Student: The target is a YfiR family protein from Comamonadaceae. Where does our 63-residue minibinder sit on it?

Target: MRALAALCALWLAAGAARAQEIVTDEKSQAVAKTVLGILGYTRWPSAPQTVRLCVVGPTEYADELLKGGLLPGDRRVQVRRMRLDDSELLSQCDGVYAGMLDDAAWRQLRARLESQPLLSISERQELCLIGCMFCLDVREGGVAFETNLDSVARSGVRVNPRVLQLARRKGGA

Starting binder: NEQEILIDFSEKYEDLAKNNPDAKEAIEEIAKIKAENSGAEFYKKLLLLIKFMFRWFEDERKQ

Tutor: Binder helices 1 and 3 meet a patch of helices and loops, where the target's nonpolar Leu149, Val152, Pro161 and Leu164 lie among Arg43, Arg158, Arg162 and Arg168. All structures and outcomes here are computed, not measured.

Student: Each trial modifies the incumbent, the best design so far. What does p.Glu4Gln do to the starting binder?

Tutor: Predicted binding is much weaker. Glu4, in helix 1, forms a salt bridge with target Arg168, while the variant has no reliable placement. Glutamine is similar in size but neutral, suggesting that the charge matters.

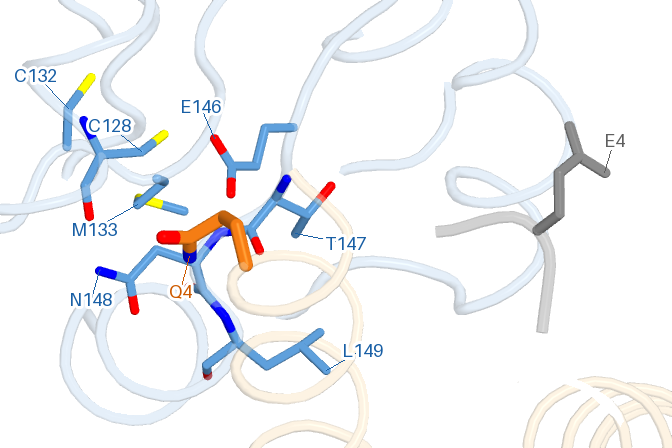
The p.Glu4Gln variant overlaid on the incumbent's pose near target Glu146 and Thr147, with the old side chain gray, the new orange and target residues blue. Throughout, dashed lines are the polar contacts of just the one model drawn; the description keeps to bonds found in a majority of the models.

Student: And p.Phe52Gln, in helix 3?

Tutor: It is computed to be highly unfavorable. Phe52 rests against target Leu149, Val152, Val159, Pro161 and Leu164. A polar amide probably suits that greasy surface poorly, and no convincing complex emerges.

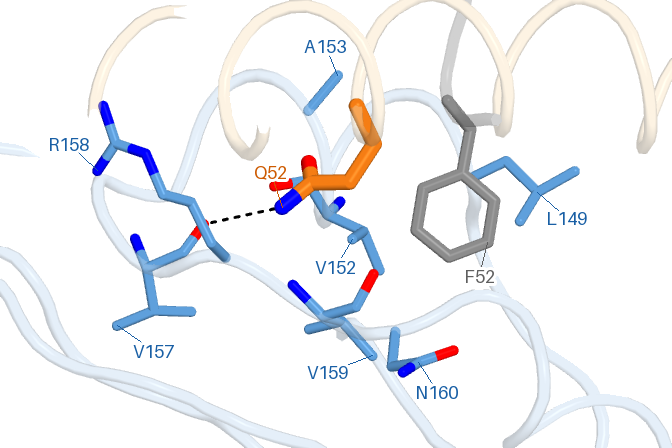
The p.Phe52Gln replacement beside target Leu149, Val152 and Val159.

Student: What about p.Glu14Tyr, in helix 1?

Tutor: It underperforms the starting design in silico. Glu14 pairs with target Arg162 through a salt bridge that tyrosine cannot make. That loss may be responsible, though the variant's position is uncertain.

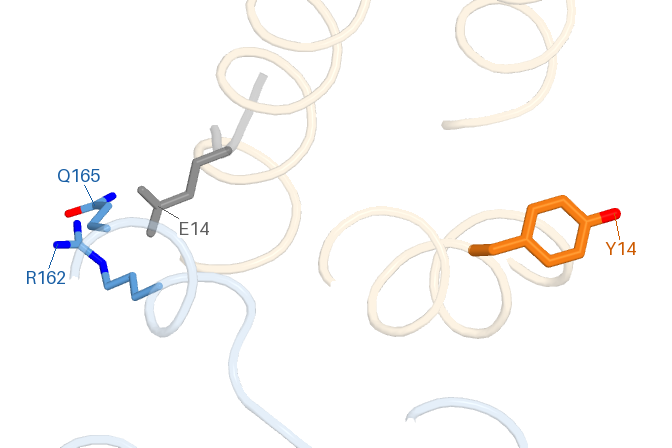
An overlay of p.Glu14Tyr on the incumbent's pose, near target Arg162 and Gln165.

Student: How does p.Leu48Ile + p.Trp56Leu fare?

Tutor: The modelled interface deteriorates sharply. In helix 3, Leu48 touches target Leu149 and Asp150, while Trp56 spreads across target Arg43 and the stretch from Arg158 to Pro161. The variant cannot be placed reliably. Losing the broad ring is a plausible cause, but the two replacements are not separated here.

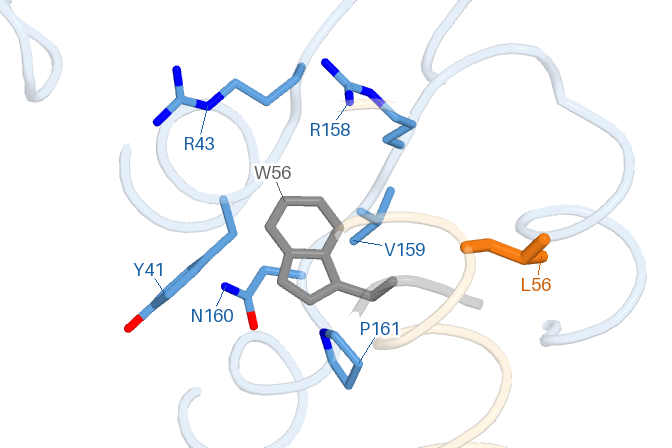
The p.Trp56Leu replacement beside target Arg43, Arg158 and Pro161.

Student: What happens with p.Met53Arg, in the same helix?

Tutor: Predicted binding becomes far weaker. Met53 lies against target Pro161. Arginine would bring positive charge to a nonpolar contact on an arginine-rich surface, which may be why no dependable binding arrangement appears.

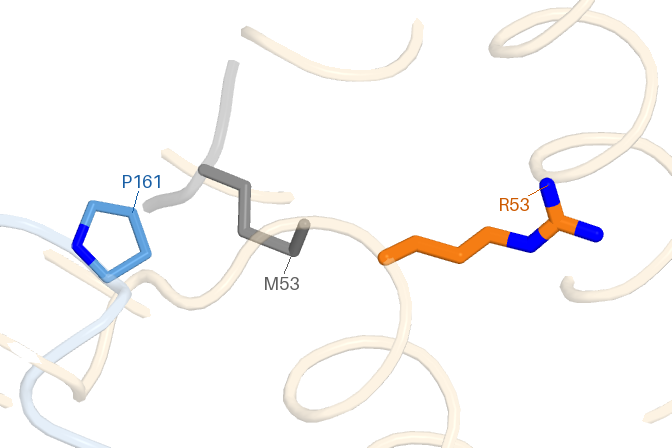
An overlay of p.Met53Arg on the incumbent's pose, beside target Pro161.

Student: And p.Phe52Ile?

Tutor: It outperforms the start in silico and becomes the incumbent. Ile52 keeps target Leu149 and Val152, adds Ala153, and gives up Val159, Pro161 and Leu164. Elsewhere, binder Glu11 gains a hydrogen bond to target Gln165, while binder Asp8 loses its salt bridge to target Arg168. Taken with the glutamine result, this suggests that the position needs a nonpolar side chain, and that a compact one fits better.

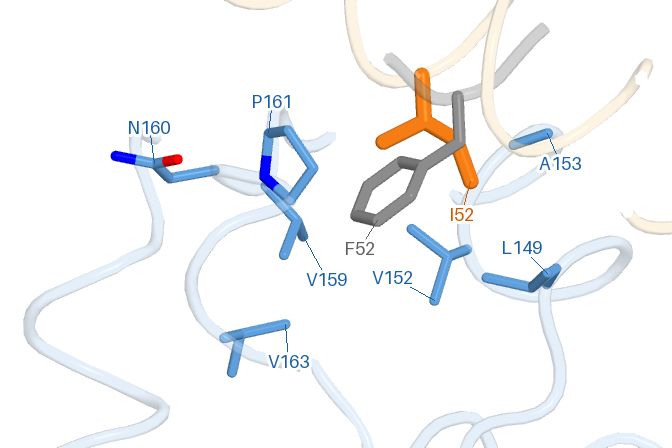
The p.Phe52Ile replacement among target Leu149, Val152 and Ala153.

Student: With Ile52 carried forward, what does p.Glu4Thr do?

Tutor: This trial is computed to be strongly unfavorable. Threonine cannot reproduce the salt bridge from Glu4 to target Arg168, and the binder's placement becomes uncertain. Both neutral replacements point to a need for negative charge here.

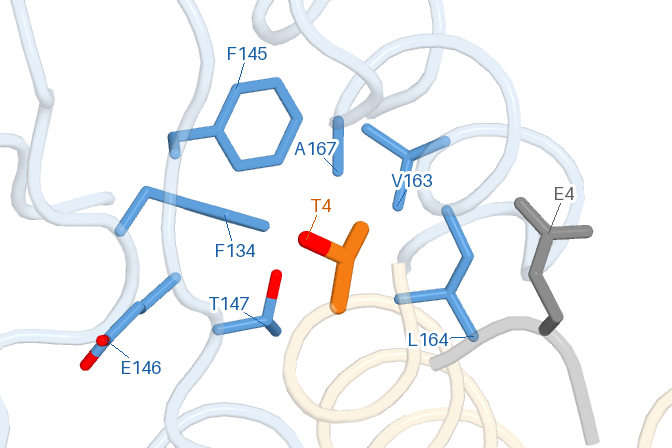
An overlay of p.Glu4Thr on the incumbent's pose, near target Phe145, Leu164 and Ala167.

Student: How about p.Leu48Ala?

Tutor: The modelled interface deteriorates. Alanine still touches target Leu149 but no longer reaches Asp150. Binder Glu4 loses its salt bridge and Ile7 leaves target Leu164 and Gln165, while helix 2 picks up contacts. Perhaps the smaller side chain lets the binder shift.

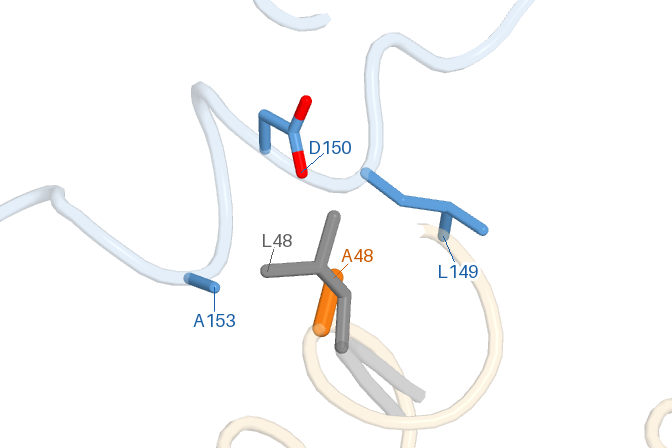
The p.Leu48Ala replacement beside target Leu149, Asp150 and Ala153.

Student: What comes of p.Trp56Glu + p.Glu60Ile?

Tutor: The pair underperforms by a wide margin in silico. In the incumbent, Trp56 has its earlier contacts, plus target Tyr41 and a backbone hydrogen bond with target Arg43. Glu60, also in helix 3, forms a salt bridge with that arginine. The variant yields no trustworthy complex, and either replacement could be responsible.

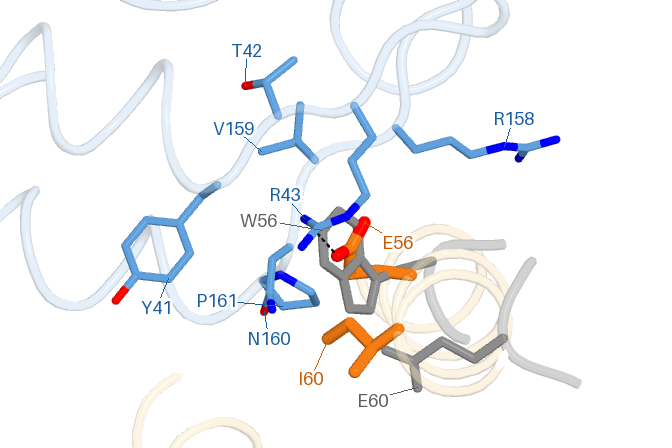
The p.Trp56Glu + p.Glu60Ile replacements near target Tyr41, Arg43 and Arg158.

Student: And p.Trp56Ser alone?

Tutor: Predicted binding is much weaker. Small, polar serine cannot cover the surface that tryptophan spans, and the binder finds no clear seat. This isolates position 56 and suggests that losing the ring also hurts in both paired trials.

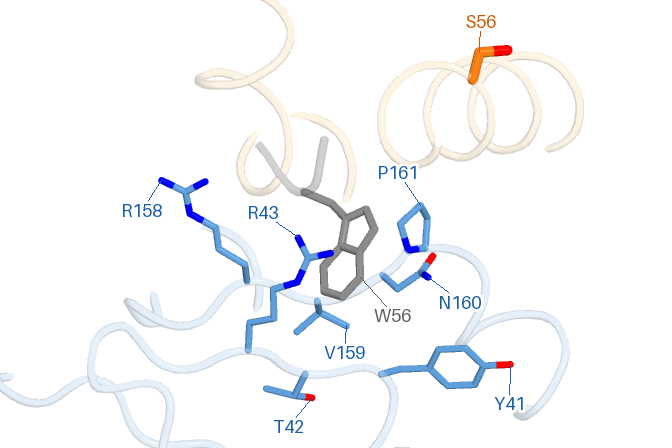
An overlay of p.Trp56Ser on the incumbent's pose, near target Tyr41, Arg43 and Pro161.

Student: What does p.Glu58Leu do, further along helix 3?

Tutor: It is computed to be unfavorable. Glu58 only grazes target Arg158, and leucine makes no lasting contact. Backbone hydrogen bonds from binder Arg55 to target Arg158 and from binder Trp56 to target Arg43 disappear, so the effect may be indirect.

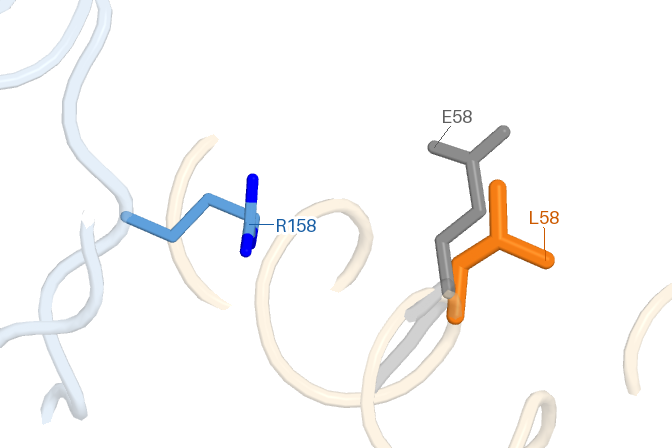
The p.Glu58Leu replacement near target Arg158.

Student: What about p.Ser10Leu, in helix 1?

Tutor: The modelled interface improves greatly, making this the incumbent. Serine hardly reaches target Pro161, whereas leucine settles against it, and binder Ile52 now touches it too. Better nonpolar coverage of the proline ring probably outweighs the contacts lost, which include those of binder Trp56 with target Tyr41 and binder Lys45 with target Leu149.

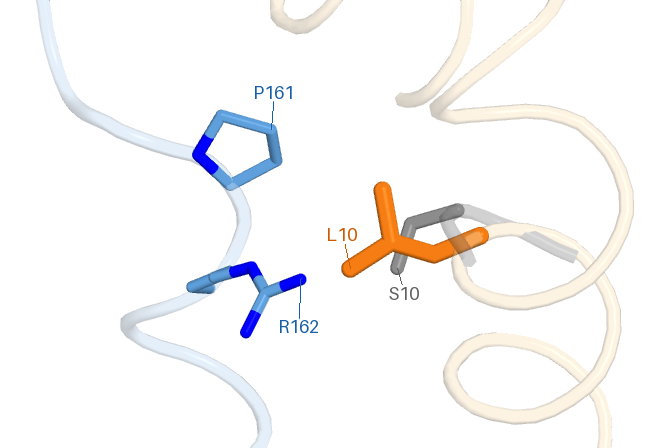
The p.Ser10Leu replacement beside target Pro161 and Arg162.

Student: On top of Leu10 and Ile52, how does p.Lys34Phe + p.Arg55Gln fare?

Tutor: Predicted binding is stronger, and both replacements join the incumbent. Position 34, in helix 2, has no persistent target contact before or after. In helix 3, Gln55 retains arginine's hydrogen bond to the backbone of target Ala153 and its contact with Arg158. Binder Leu10 gains target Arg162, and binder Lys51 gains target Ala153. Less positive charge facing an arginine-rich site may help, but neither replacement can be credited alone.

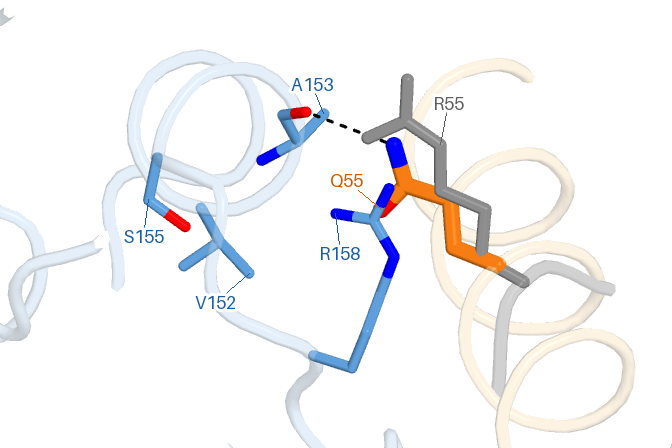
The p.Arg55Gln replacement beside target Ala153 and Arg158.

Student: And p.Leu48Asp?

Tutor: Predicted binding is about unchanged, so the incumbent stays. Like leucine, aspartate touches target Leu149 and Asp150, though it puts two negative charges close together. New contacts from binder Leu6 to target Leu149 and binder Leu49 to target Leu164 may compensate. Given the alanine result, reach seems to matter more here than greasiness.

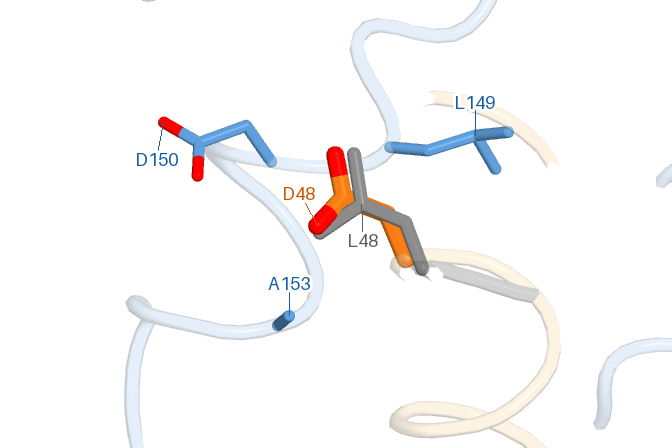
The p.Leu48Asp replacement beside target Leu149 and Asp150.

Student: What happens with p.Ala26Glu, in helix 2?

Tutor: It is computed to be roughly neutral and is not kept. Neither side chain engages the target consistently, and an added contact between binder Leu49 and target Leu164 brings no evident benefit.

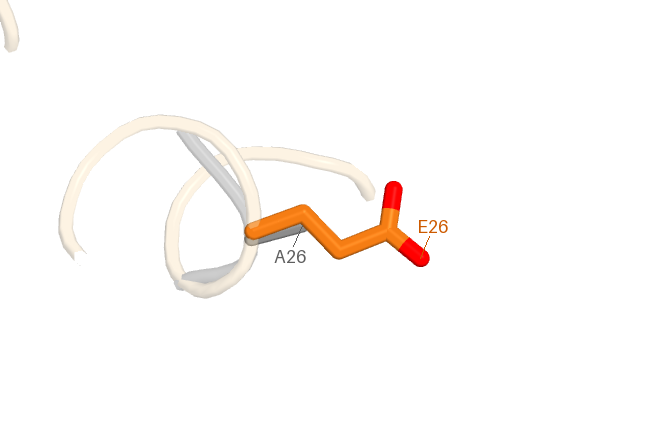
The p.Ala26Glu replacement, with no target residue close enough to draw.

Student: How about p.Lys44Glu + p.Leu48Asp?

Tutor: The pair roughly matches the incumbent in silico and is not carried forward. Position 44, in helix 3, makes no stable target contact with either charge, and Asp48 behaves as it does alone.

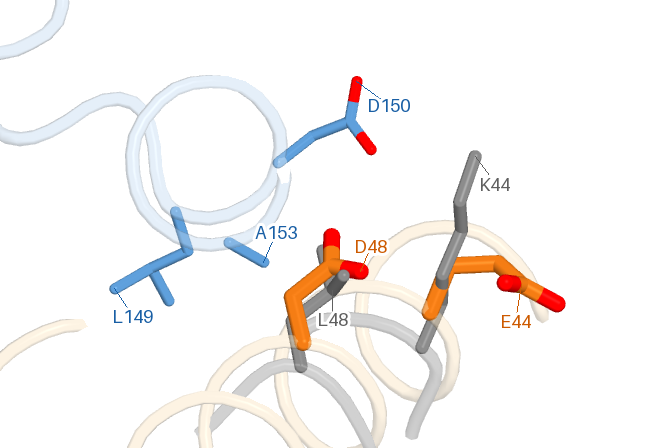
The p.Lys44Glu + p.Leu48Asp replacements, with target Leu149, Asp150 and Ala153.

Student: Which design is best overall?

Tutor: The one carrying p.Ser10Leu + p.Lys34Phe + p.Phe52Ile + p.Arg55Gln. Its predicted binding is far stronger than the start's, and its interface is modelled with confidence.

Final binder: NEQEILIDFLEKYEDLAKNNPDAKEAIEEIAKIFAENSGAEFYKKLLLLIKIMFQWFEDERKQ

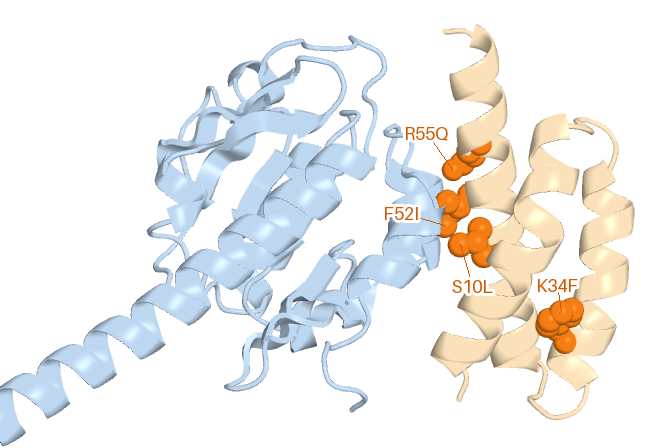
The whole final complex, with the target pale blue, the binder pale orange and side chains that differ from the start as orange spheres.

Student: So what does this target want from a binder?

Tutor: The predictions favor a nonpolar center: leucine at binder position 10 and methionine at 53 against target Pro161, isoleucine at 52 against target Leu149 and Val152, and tryptophan at 56 across the target loop around Val159. Around that center they favor acidic side chains, with binder Glu4 and Glu14 pairing with target Arg168 and Arg162. Binder Asp59 pairs with target Arg43 in the final model, though no trial tests it. Glutamine can supply the hydrogen bond at 55, and position 48 accepts leucine or aspartate.

They argue against removing the binder's negative charge at 4, 14 or 58, putting a polar group at 52 or a positive one at 53, shrinking Trp56, or trimming position 48 to alanine.